Antibody Fv design against an S24 family peptidase

The target is an S24 family peptidase from Paraburkholderia.

Target sequence: MTERYLSFPMPNNDMRPRIKAGEAVIYDTQGGAEPGDDVVIELVDGGFIVRELIARTDDGFRLKSYAPSAVGALPTARVAAVYPVVARARPAFMKEIEANQGVQS

Starting heavy and light chains, each numbered sequentially from its first residue: VH: EVQLVESGGGLVQPGGSLRLSCAASGFTISTAGIHWVRQAPGKGLEWVASILVRPGKTYYADSVKGRFTISADTSKNTAYLQMNSLRAEDTAVYYCARALQSYDKEGTGMAYWGQGTLVTVSS VL: DIQMTQSPSSLSASVGDRVTITCRASQSIDDALAWYQQKPGKAPKLLIYSADELQSGVPSRFSGSRSGTDFTLTISSLQPEDFATYYCQQNYEAPFTFGQGTKVEIK

The two are predicted to dock like this:
Amino acid sequence: MTERYLSFPMPNNDMRPRIKAGEAVIYDTQGGAEPGDDVVIELVDGGFIVRELIARTDDGFRLKSYAPSAVGALPTARVAAVYPVVARARPAFMKEIEANQGVQS
Amino acid sequence: EVQLVESGGGLVQPGGSLRLSCAASGFTISTAGIHWVRQAPGKGLEWVASILVRPGKTYYADSVKGRFTISADTSKNTAYLQMNSLRAEDTAVYYCARALQSYDKEGTGMAYWGQGTLVTVSS
Amino acid sequence: DIQMTQSPSSLSASVGDRVTITCRASQSIDDALAWYQQKPGKAPKLLIYSADELQSGVPSRFSGSRSGTDFTLTISSLQPEDFATYYCQQNYEAPFTFGQGTKVEIK
């Protein structure tokens, strides 16, 4: 992974079946998120959550999870950044990519 | 292992300046949030400032806005608190801290703390 | 700003007692609340994050709970090493305010 693209394993099934627990969530730290994207939300305390971006509003963000299906809101004051998810990947693929980068360095 | 080491504390006159450093090891600050928390002698904890390095977002307590500046130098893996126009009420032990990296919960907590550096503002 | 009202300011208890400390937030903060223990001359130690999640290495006698904007730290059976001051902190939005602290003394 480059500095632009980061990943972490999906910690839960909140976005199932779109993203399953254990799958790598790959996100673009430099890209702009659009309504309809799955997004990584960096919270002001330094935590992260994964949702679908429904809309940006005057006072925050409308966000969706899938298991259970729910639409909620986070106020602007709660959110430090919104990054688009650009891919999901099997854990085995990510381990293979990391091993090749370590060997090739 | 995650470690944070504060430095730069000392005695300074009112109106003076100090720069505190928070040297990090065991993690890369470019993907982290760094927080400064102070504690006046015999008093409780007071949050001072935070930086989320990747988005470049900074946050300040009202009592320090306009006087203190938090920053990070990723090449040195170090965060800083520049303290200007110091007042007697700024006298405290200053801790730097890093939040637990959580991808599952909407709330986290400051899991890693330095040992603190004492700032004394006295005429 | 979100105010955190912590109570009591101090308490005395015997080894083995169940101890309860509360924090009330002045507005909704969802589960964005952490509890810390601090002993004299030491940095704070994280006990609980996200209202009820136990930090690694913290004894299971510590637990957290939430009812609306009321948050509780419970020590199910107080031990001599639990003599300390306890703080809550909201981290929902800046400024990330602490409660005033609760000093726990062992009889």

All structures and binding outcomes here are computational predictions, and none has been measured.

Trial 1. Heavy R54->W + heavy Y103->I + light F96->R underperforms the starting baseline in silico by a wide margin. In the baseline, heavy R54 in CDR-H2 lies against target L6 and T29, heavy Y103 in CDR-H3 against target F8, P11 and F48, and light F96 in CDR-L3 against target V44. The variant cannot be placed reliably. Losing an aromatic ring or putting a charge beside a valine could be costly, but no single replacement can be blamed.

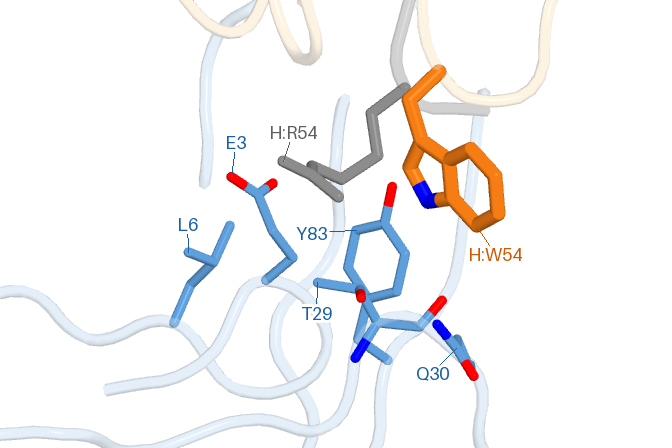
Heavy R54->W, with the variant laid onto the earlier pose near target L6, T29 and Y83, showing the old side chain in gray, the new one in orange and target residues in blue. Dashes in these pictures mark polar contacts in a single prediction; a bond that most other predictions lack is treated as absent in the text.

Trial 2. Heavy G107->L is far less likely to bind than the baseline, by the model. This CDR-H3 glycine only grazes target D45 and R78, yet with leucine no dependable pose emerges. The loop may need glycine's backbone freedom, or there may be no room for a side chain.

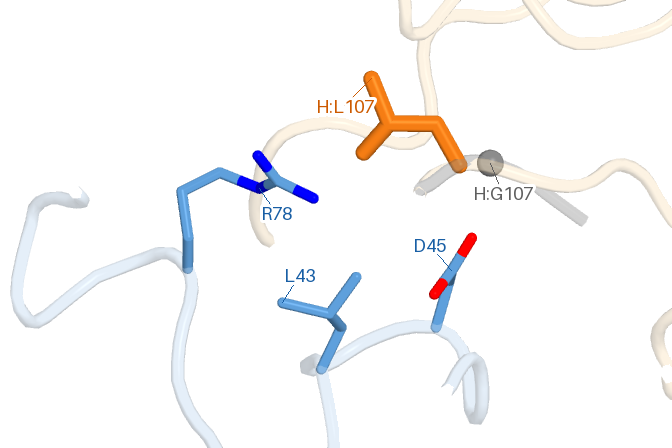
Heavy G107->L beside target L43, D45 and R78.

Trial 3. With heavy Y59->I, the design underperforms heavily in silico. The CDR-H2 tyrosine rests against target V44, while the isoleucine variant's placement is uncertain. Hydrophobicity alone seems insufficient here, perhaps because a short, branched side chain lacks the ring's reach and flat face.

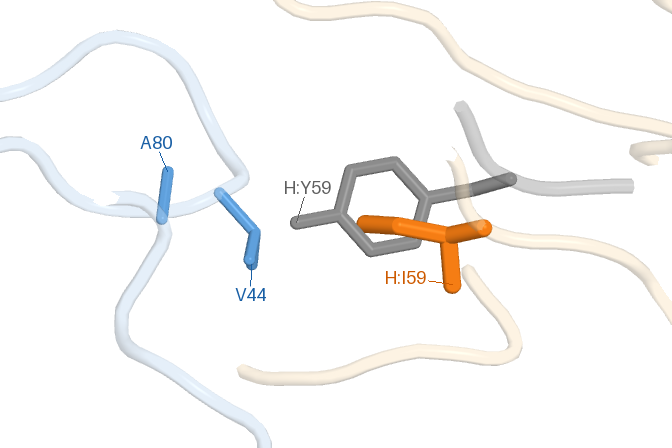
Heavy Y59->I near target V44 and A80.

Trial 4. Light A94->P performs about level with the baseline in silico and is not kept. Alanine at this CDR-L3 position has no consistent partner, whereas proline reaches target V44. Heavy E106 gains a salt bridge to target R78, but hydrogen bonds from heavy D104 to target N12 and from the light N91 backbone to target R78 disappear. These and other shifts may cancel out.

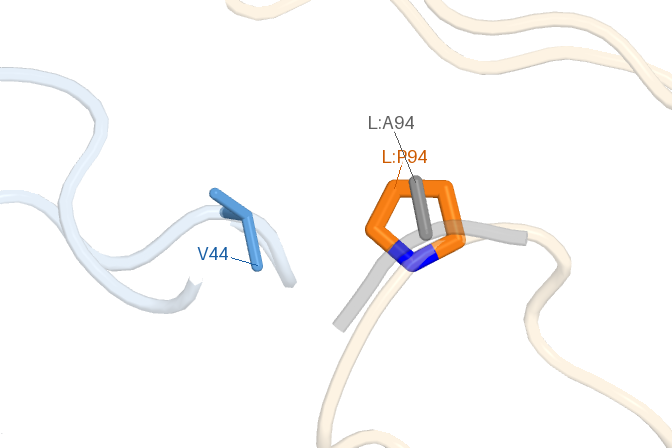
Light A94->P next to target V44.

Trial 5. Light E93->D makes the design less likely to bind, by the model. The CDR-L3 glutamate leans on target A77, while aspartate, one carbon shorter, only brushes that residue and target V44. With the charge unchanged, length may be what matters. The heavy D104 and light N91 hydrogen bonds also go, although trial 4 loses them without a net penalty.

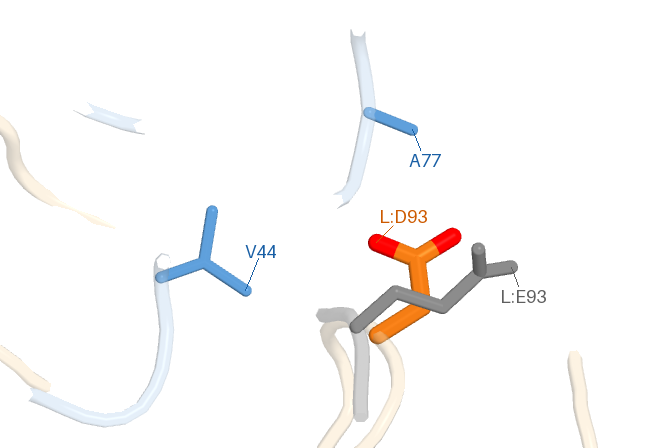
Light E93->D near target V44 and A77.

Trial 6. Light A32->F underperforms the baseline in silico. In CDR-L1, alanine hardly meets target R78, whereas phenylalanine presses against both target D45 and R78. Meanwhile the backbone hydrogen bond between heavy S102 and target F48 is lost, along with those from heavy D104 and light N91. The ring may gain its contacts by nudging the other loops out of position.

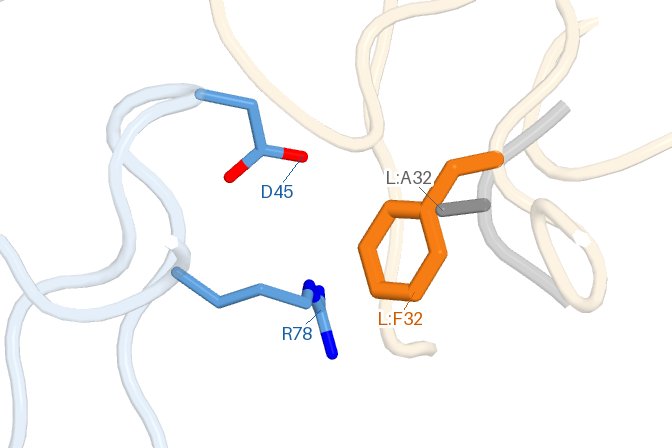
Light A32->F beside target D45 and R78.

Trial 7. Heavy Q101->L + heavy S102->H + heavy K105->A is much less likely to bind, by the model. In the baseline's CDR-H3, S102 pairs backbone to backbone with target F48, which Q101 and K105 skim. The variant shifts its pose: heavy L101 and H102 only glance off target R18, and heavy A105 has no lasting contact. Heavy L52 also leaves target E42, and heavy T108 leaves target D45. Which replacement drives the move is unresolved.

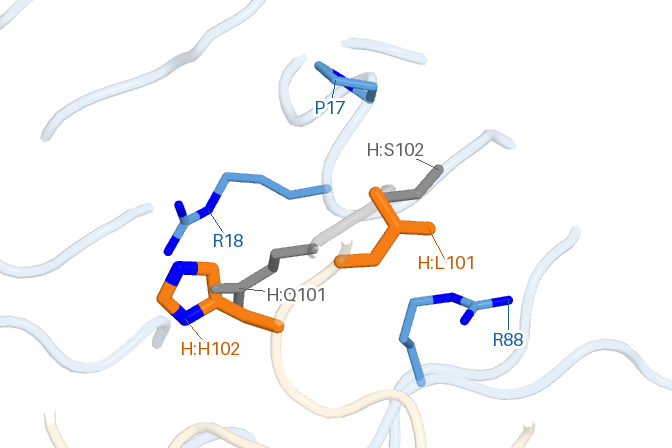
Heavy S102->H and heavy Q101->L, with the old binder laid onto the new pose near target P17, R18 and R88.

Trial 8. Heavy R54->T leaves the design about as likely to bind, by the model, and the baseline stays. Threonine keeps arginine's contact with target T29 and trades target L6 for Y83, while heavy T31 takes over at target L6. Neither arginine's length nor its charge appears essential here.

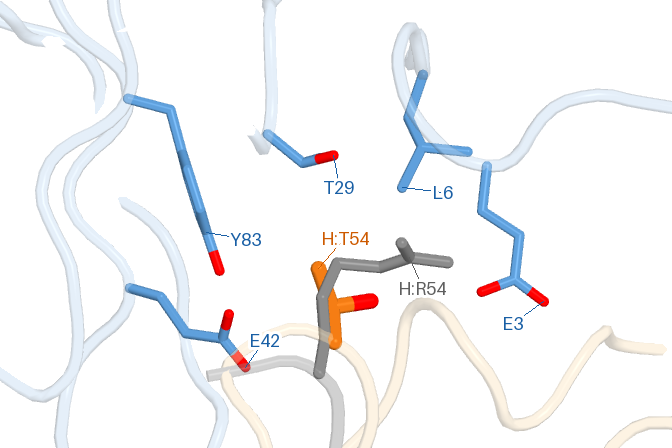
Heavy R54->T among target L6, T29, E42 and Y83.

Trial 9. Heavy Q101->I outperforms the baseline in silico and is carried forward. Glutamine makes only marginal contact with target F48, whereas isoleucine settles against it. A nonpolar side chain plausibly suits that aromatic neighbor better than an amide does, and its branching may also steady CDR-H3.

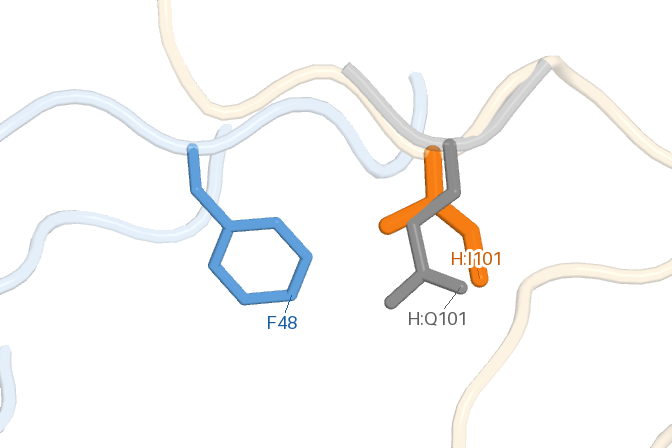
Heavy Q101->I next to target F48.

Trial 10. Light F96->Y sharply underperforms the new baseline in silico. Phenylalanine sits against target V44, and adding just a hydroxyl leaves the model unsure where the antibody belongs. The site may be too tight or too nonpolar for that group, which would also fit the result with arginine in trial 1.

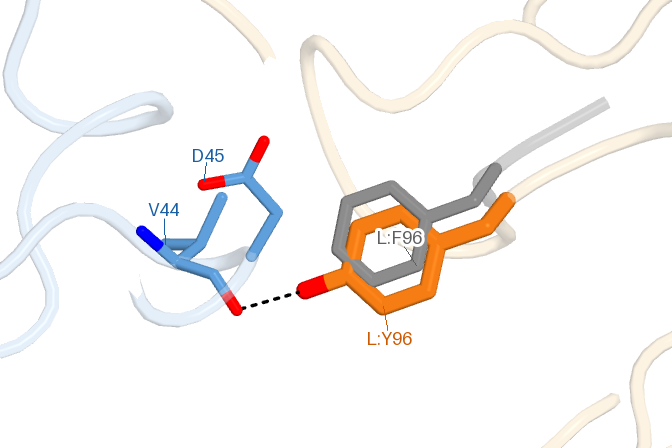
Light F96->Y near target V44 and D45.

Trial 11. For heavy P55->N, performance in silico is essentially unchanged, so it is not adopted. The CDR-H2 proline lies against target E42, and asparagine hydrogen-bonds to it instead, while heavy I101 loses its contact with target F48. The new bond brings no net gain, possibly because water already satisfies the glutamate well.

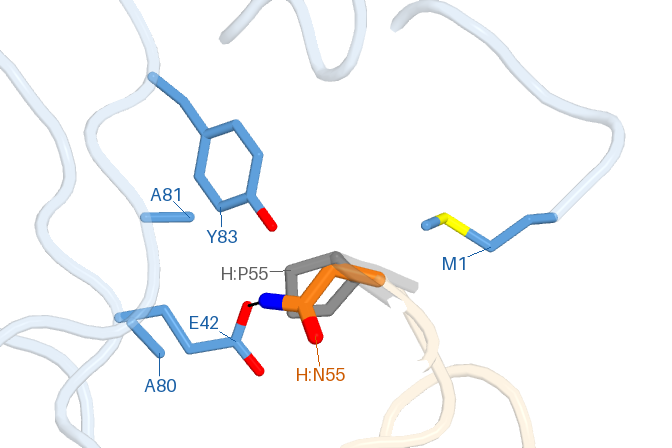
Heavy P55->N near target E42, A80, A81 and Y83.

Trial 12. Heavy T108->V is more likely to bind, by the model, and joins the baseline. Valine keeps this CDR-H3 position's backbone hydrogen bond to target D45 but rests against target G47 instead of D45. Light D30 gains a salt bridge to target R78, and light F96 reaches target D45. Swapping a hydroxyl for a methyl preserves shape and probably suits the bare surface of the target glycine. Heavy I101 loses contact with target F48, so that contact may not fully explain trial 9.

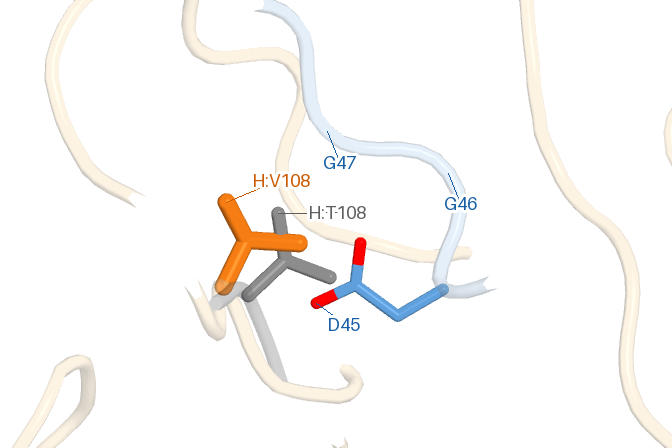
Heavy T108->V beside target D45, G46 and G47.

Trial 13. Heavy L52->F + heavy S102->R + heavy Y103->M falls far behind the baseline in silico. In CDR-H2, heavy F52 keeps target V44 but exchanges target E42 for A80. Heavy R102 retains the backbone pairing with target F48. Heavy M103 holds target F8 and F48 but gives up P11, and heavy D104 loses its bond to target N12. A looser grip on that target loop could contribute, though the replacements cannot be separated.

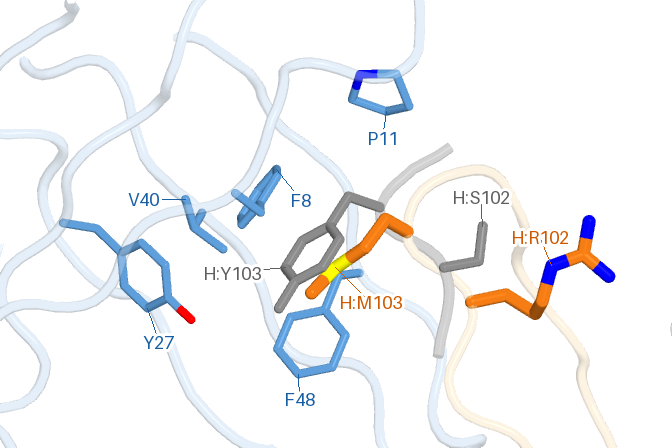
Heavy Y103->M and heavy S102->R near target F8, P11 and F48.

Trial 14. By the model, heavy H35->N is far less likely to bind. The CDR-H1 histidine is only just in touch with target D45, and asparagine makes no persistent contact. Heavy V108 loses its backbone bond to target D45, and light F96 loses contact with it too. The histidine therefore seems to support the neighbors that hold this target residue.

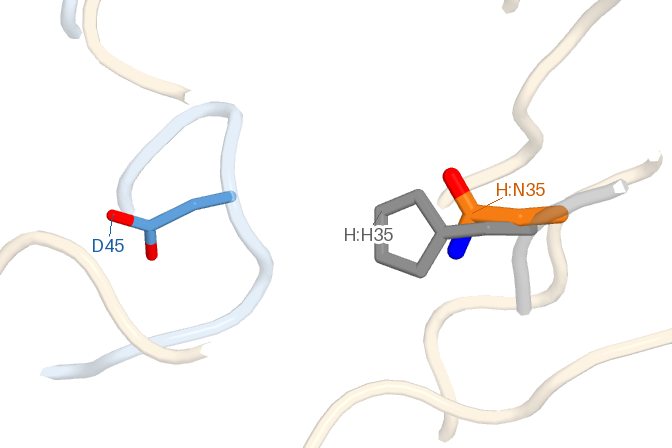
Heavy H35->N near target D45.

Trial 15. Heavy D104->S underperforms by a large margin in silico. In CDR-H3, aspartate touches target P11 and hydrogen-bonds to target N12, despite sitting near the like charge of target D14. Serine keeps only the P11 contact, and light F96 slips off target D45. Any relief from repulsion appears to be outweighed. Since trial 4 tolerates losing the N12 bond, the contacts explain this only partly, and aspartate may also shape its own loop.

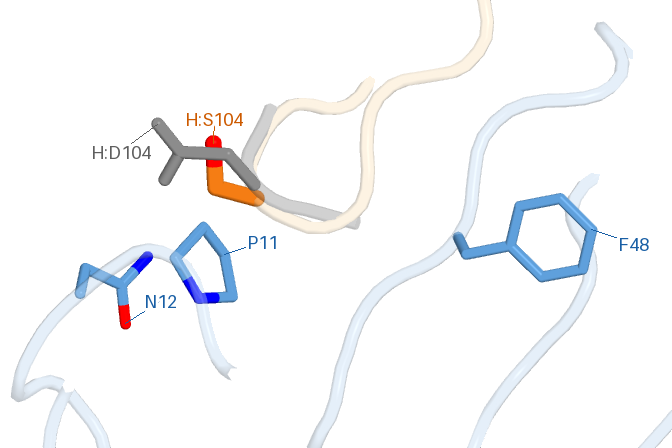
Heavy D104->S near target P11, N12 and F48.

Trial 16. Heavy T31->S + heavy P55->A + light N91->S outperforms the baseline in silico, and all three are carried forward. In CDR-H1, heavy S31 gives up threonine's faint contact with target F48. Heavy A55 meets target A80, where proline met target E42. In CDR-L3, light S91 stays against target D45 and adds a hydrogen bond, for which a hydroxyl and a carboxylate are well matched. Heavy Y103 also gains contact and a hydrogen bond with target Y27. The smaller side chains may allow closer seating, but the credit belongs to the set.

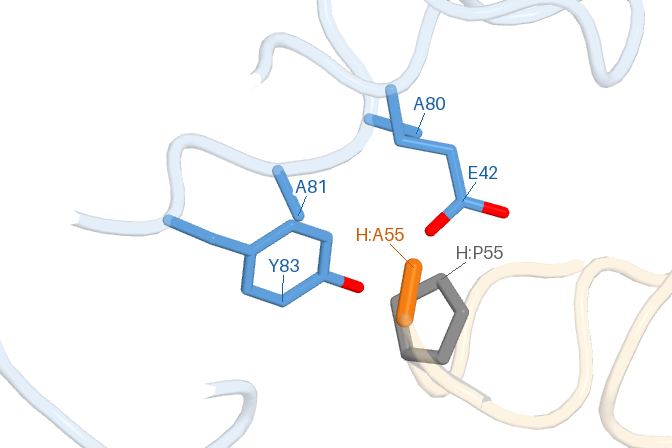
Heavy P55->A near target E42, A80, A81 and Y83.

Trial 17. Heavy R54->D + heavy Y59->E + heavy Y103->H leaves the design much less likely to bind, by the model. Heavy D54 abandons target L6 and T29 and brings a negative charge near target E42. Heavy E59 loses target V44. Heavy H103 keeps target F8 and F48 but loses P11, Y27 and V40. Hydrogen bonds from heavy H35 and K57 to the target backbone at D45 and A80 also vanish. Repulsion and lost aromatic contact are both plausible causes.

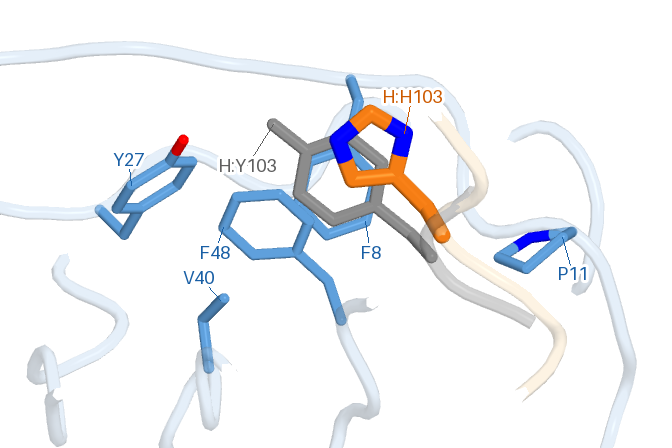
Heavy Y103->H among target F8, P11, Y27, V40 and F48.

The best design is the baseline from trial 16, carrying heavy T31->S + heavy P55->A + heavy Q101->I + heavy T108->V + light N91->S. It far outperforms the starting design in silico, and its interface is predicted with confidence.

Final sequences: VH: EVQLVESGGGLVQPGGSLRLSCAASGFTISSAGIHWVRQAPGKGLEWVASILVRAGKTYYADSVKGRFTISADTSKNTAYLQMNSLRAEDTAVYYCARALISYDKEGVGMAYWGQGTLVTVSS VL: DIQMTQSPSSLSASVGDRVTITCRASQSIDDALAWYQQKPGKAPKLLIYSADELQSGVPSRFSGSRSGTDFTLTISSLQPEDFATYYCQQSYEAPFTFGQGTKVEIK

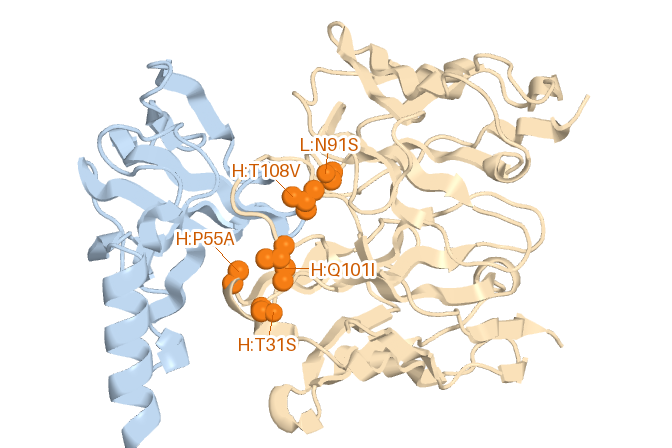
The whole final complex, with the target in pale blue, the binder in pale orange and side chains that differ from the start as orange spheres.

The predictions favor a binder that closely surrounds the target's V44 to F48 segment. Target V44 is best served by heavy Y59 and light F96, with heavy L52 alongside. Target D45 takes hydrogen bonds from light S91, heavy H35 and the backbones of heavy G107 and V108. Branched, nonpolar side chains are preferred at heavy 101 and 108, while heavy S102 pairs with the target backbone at F48.

On one flank, the predictions favor keeping heavy Y103 against target F8, P11, Y27, V40 and F48, although it is never replaced alone, and heavy D104 beside target N12. On the other, target R78 forms salt bridges with heavy E106 and light D30 and contacts light Y92, while glutamate is preferred to aspartate at light 93. Heavy 54, heavy 55 and light 94 appear more tolerant.

The predictions argue against bulk at heavy 107 or light 32, a hydroxyl on the light 96 ring, and smaller substitutes for heavy H35, Y59 or D104. More tentatively, they disfavor an acid near target E42. An extra contact appears useful only when the existing fit around it survives.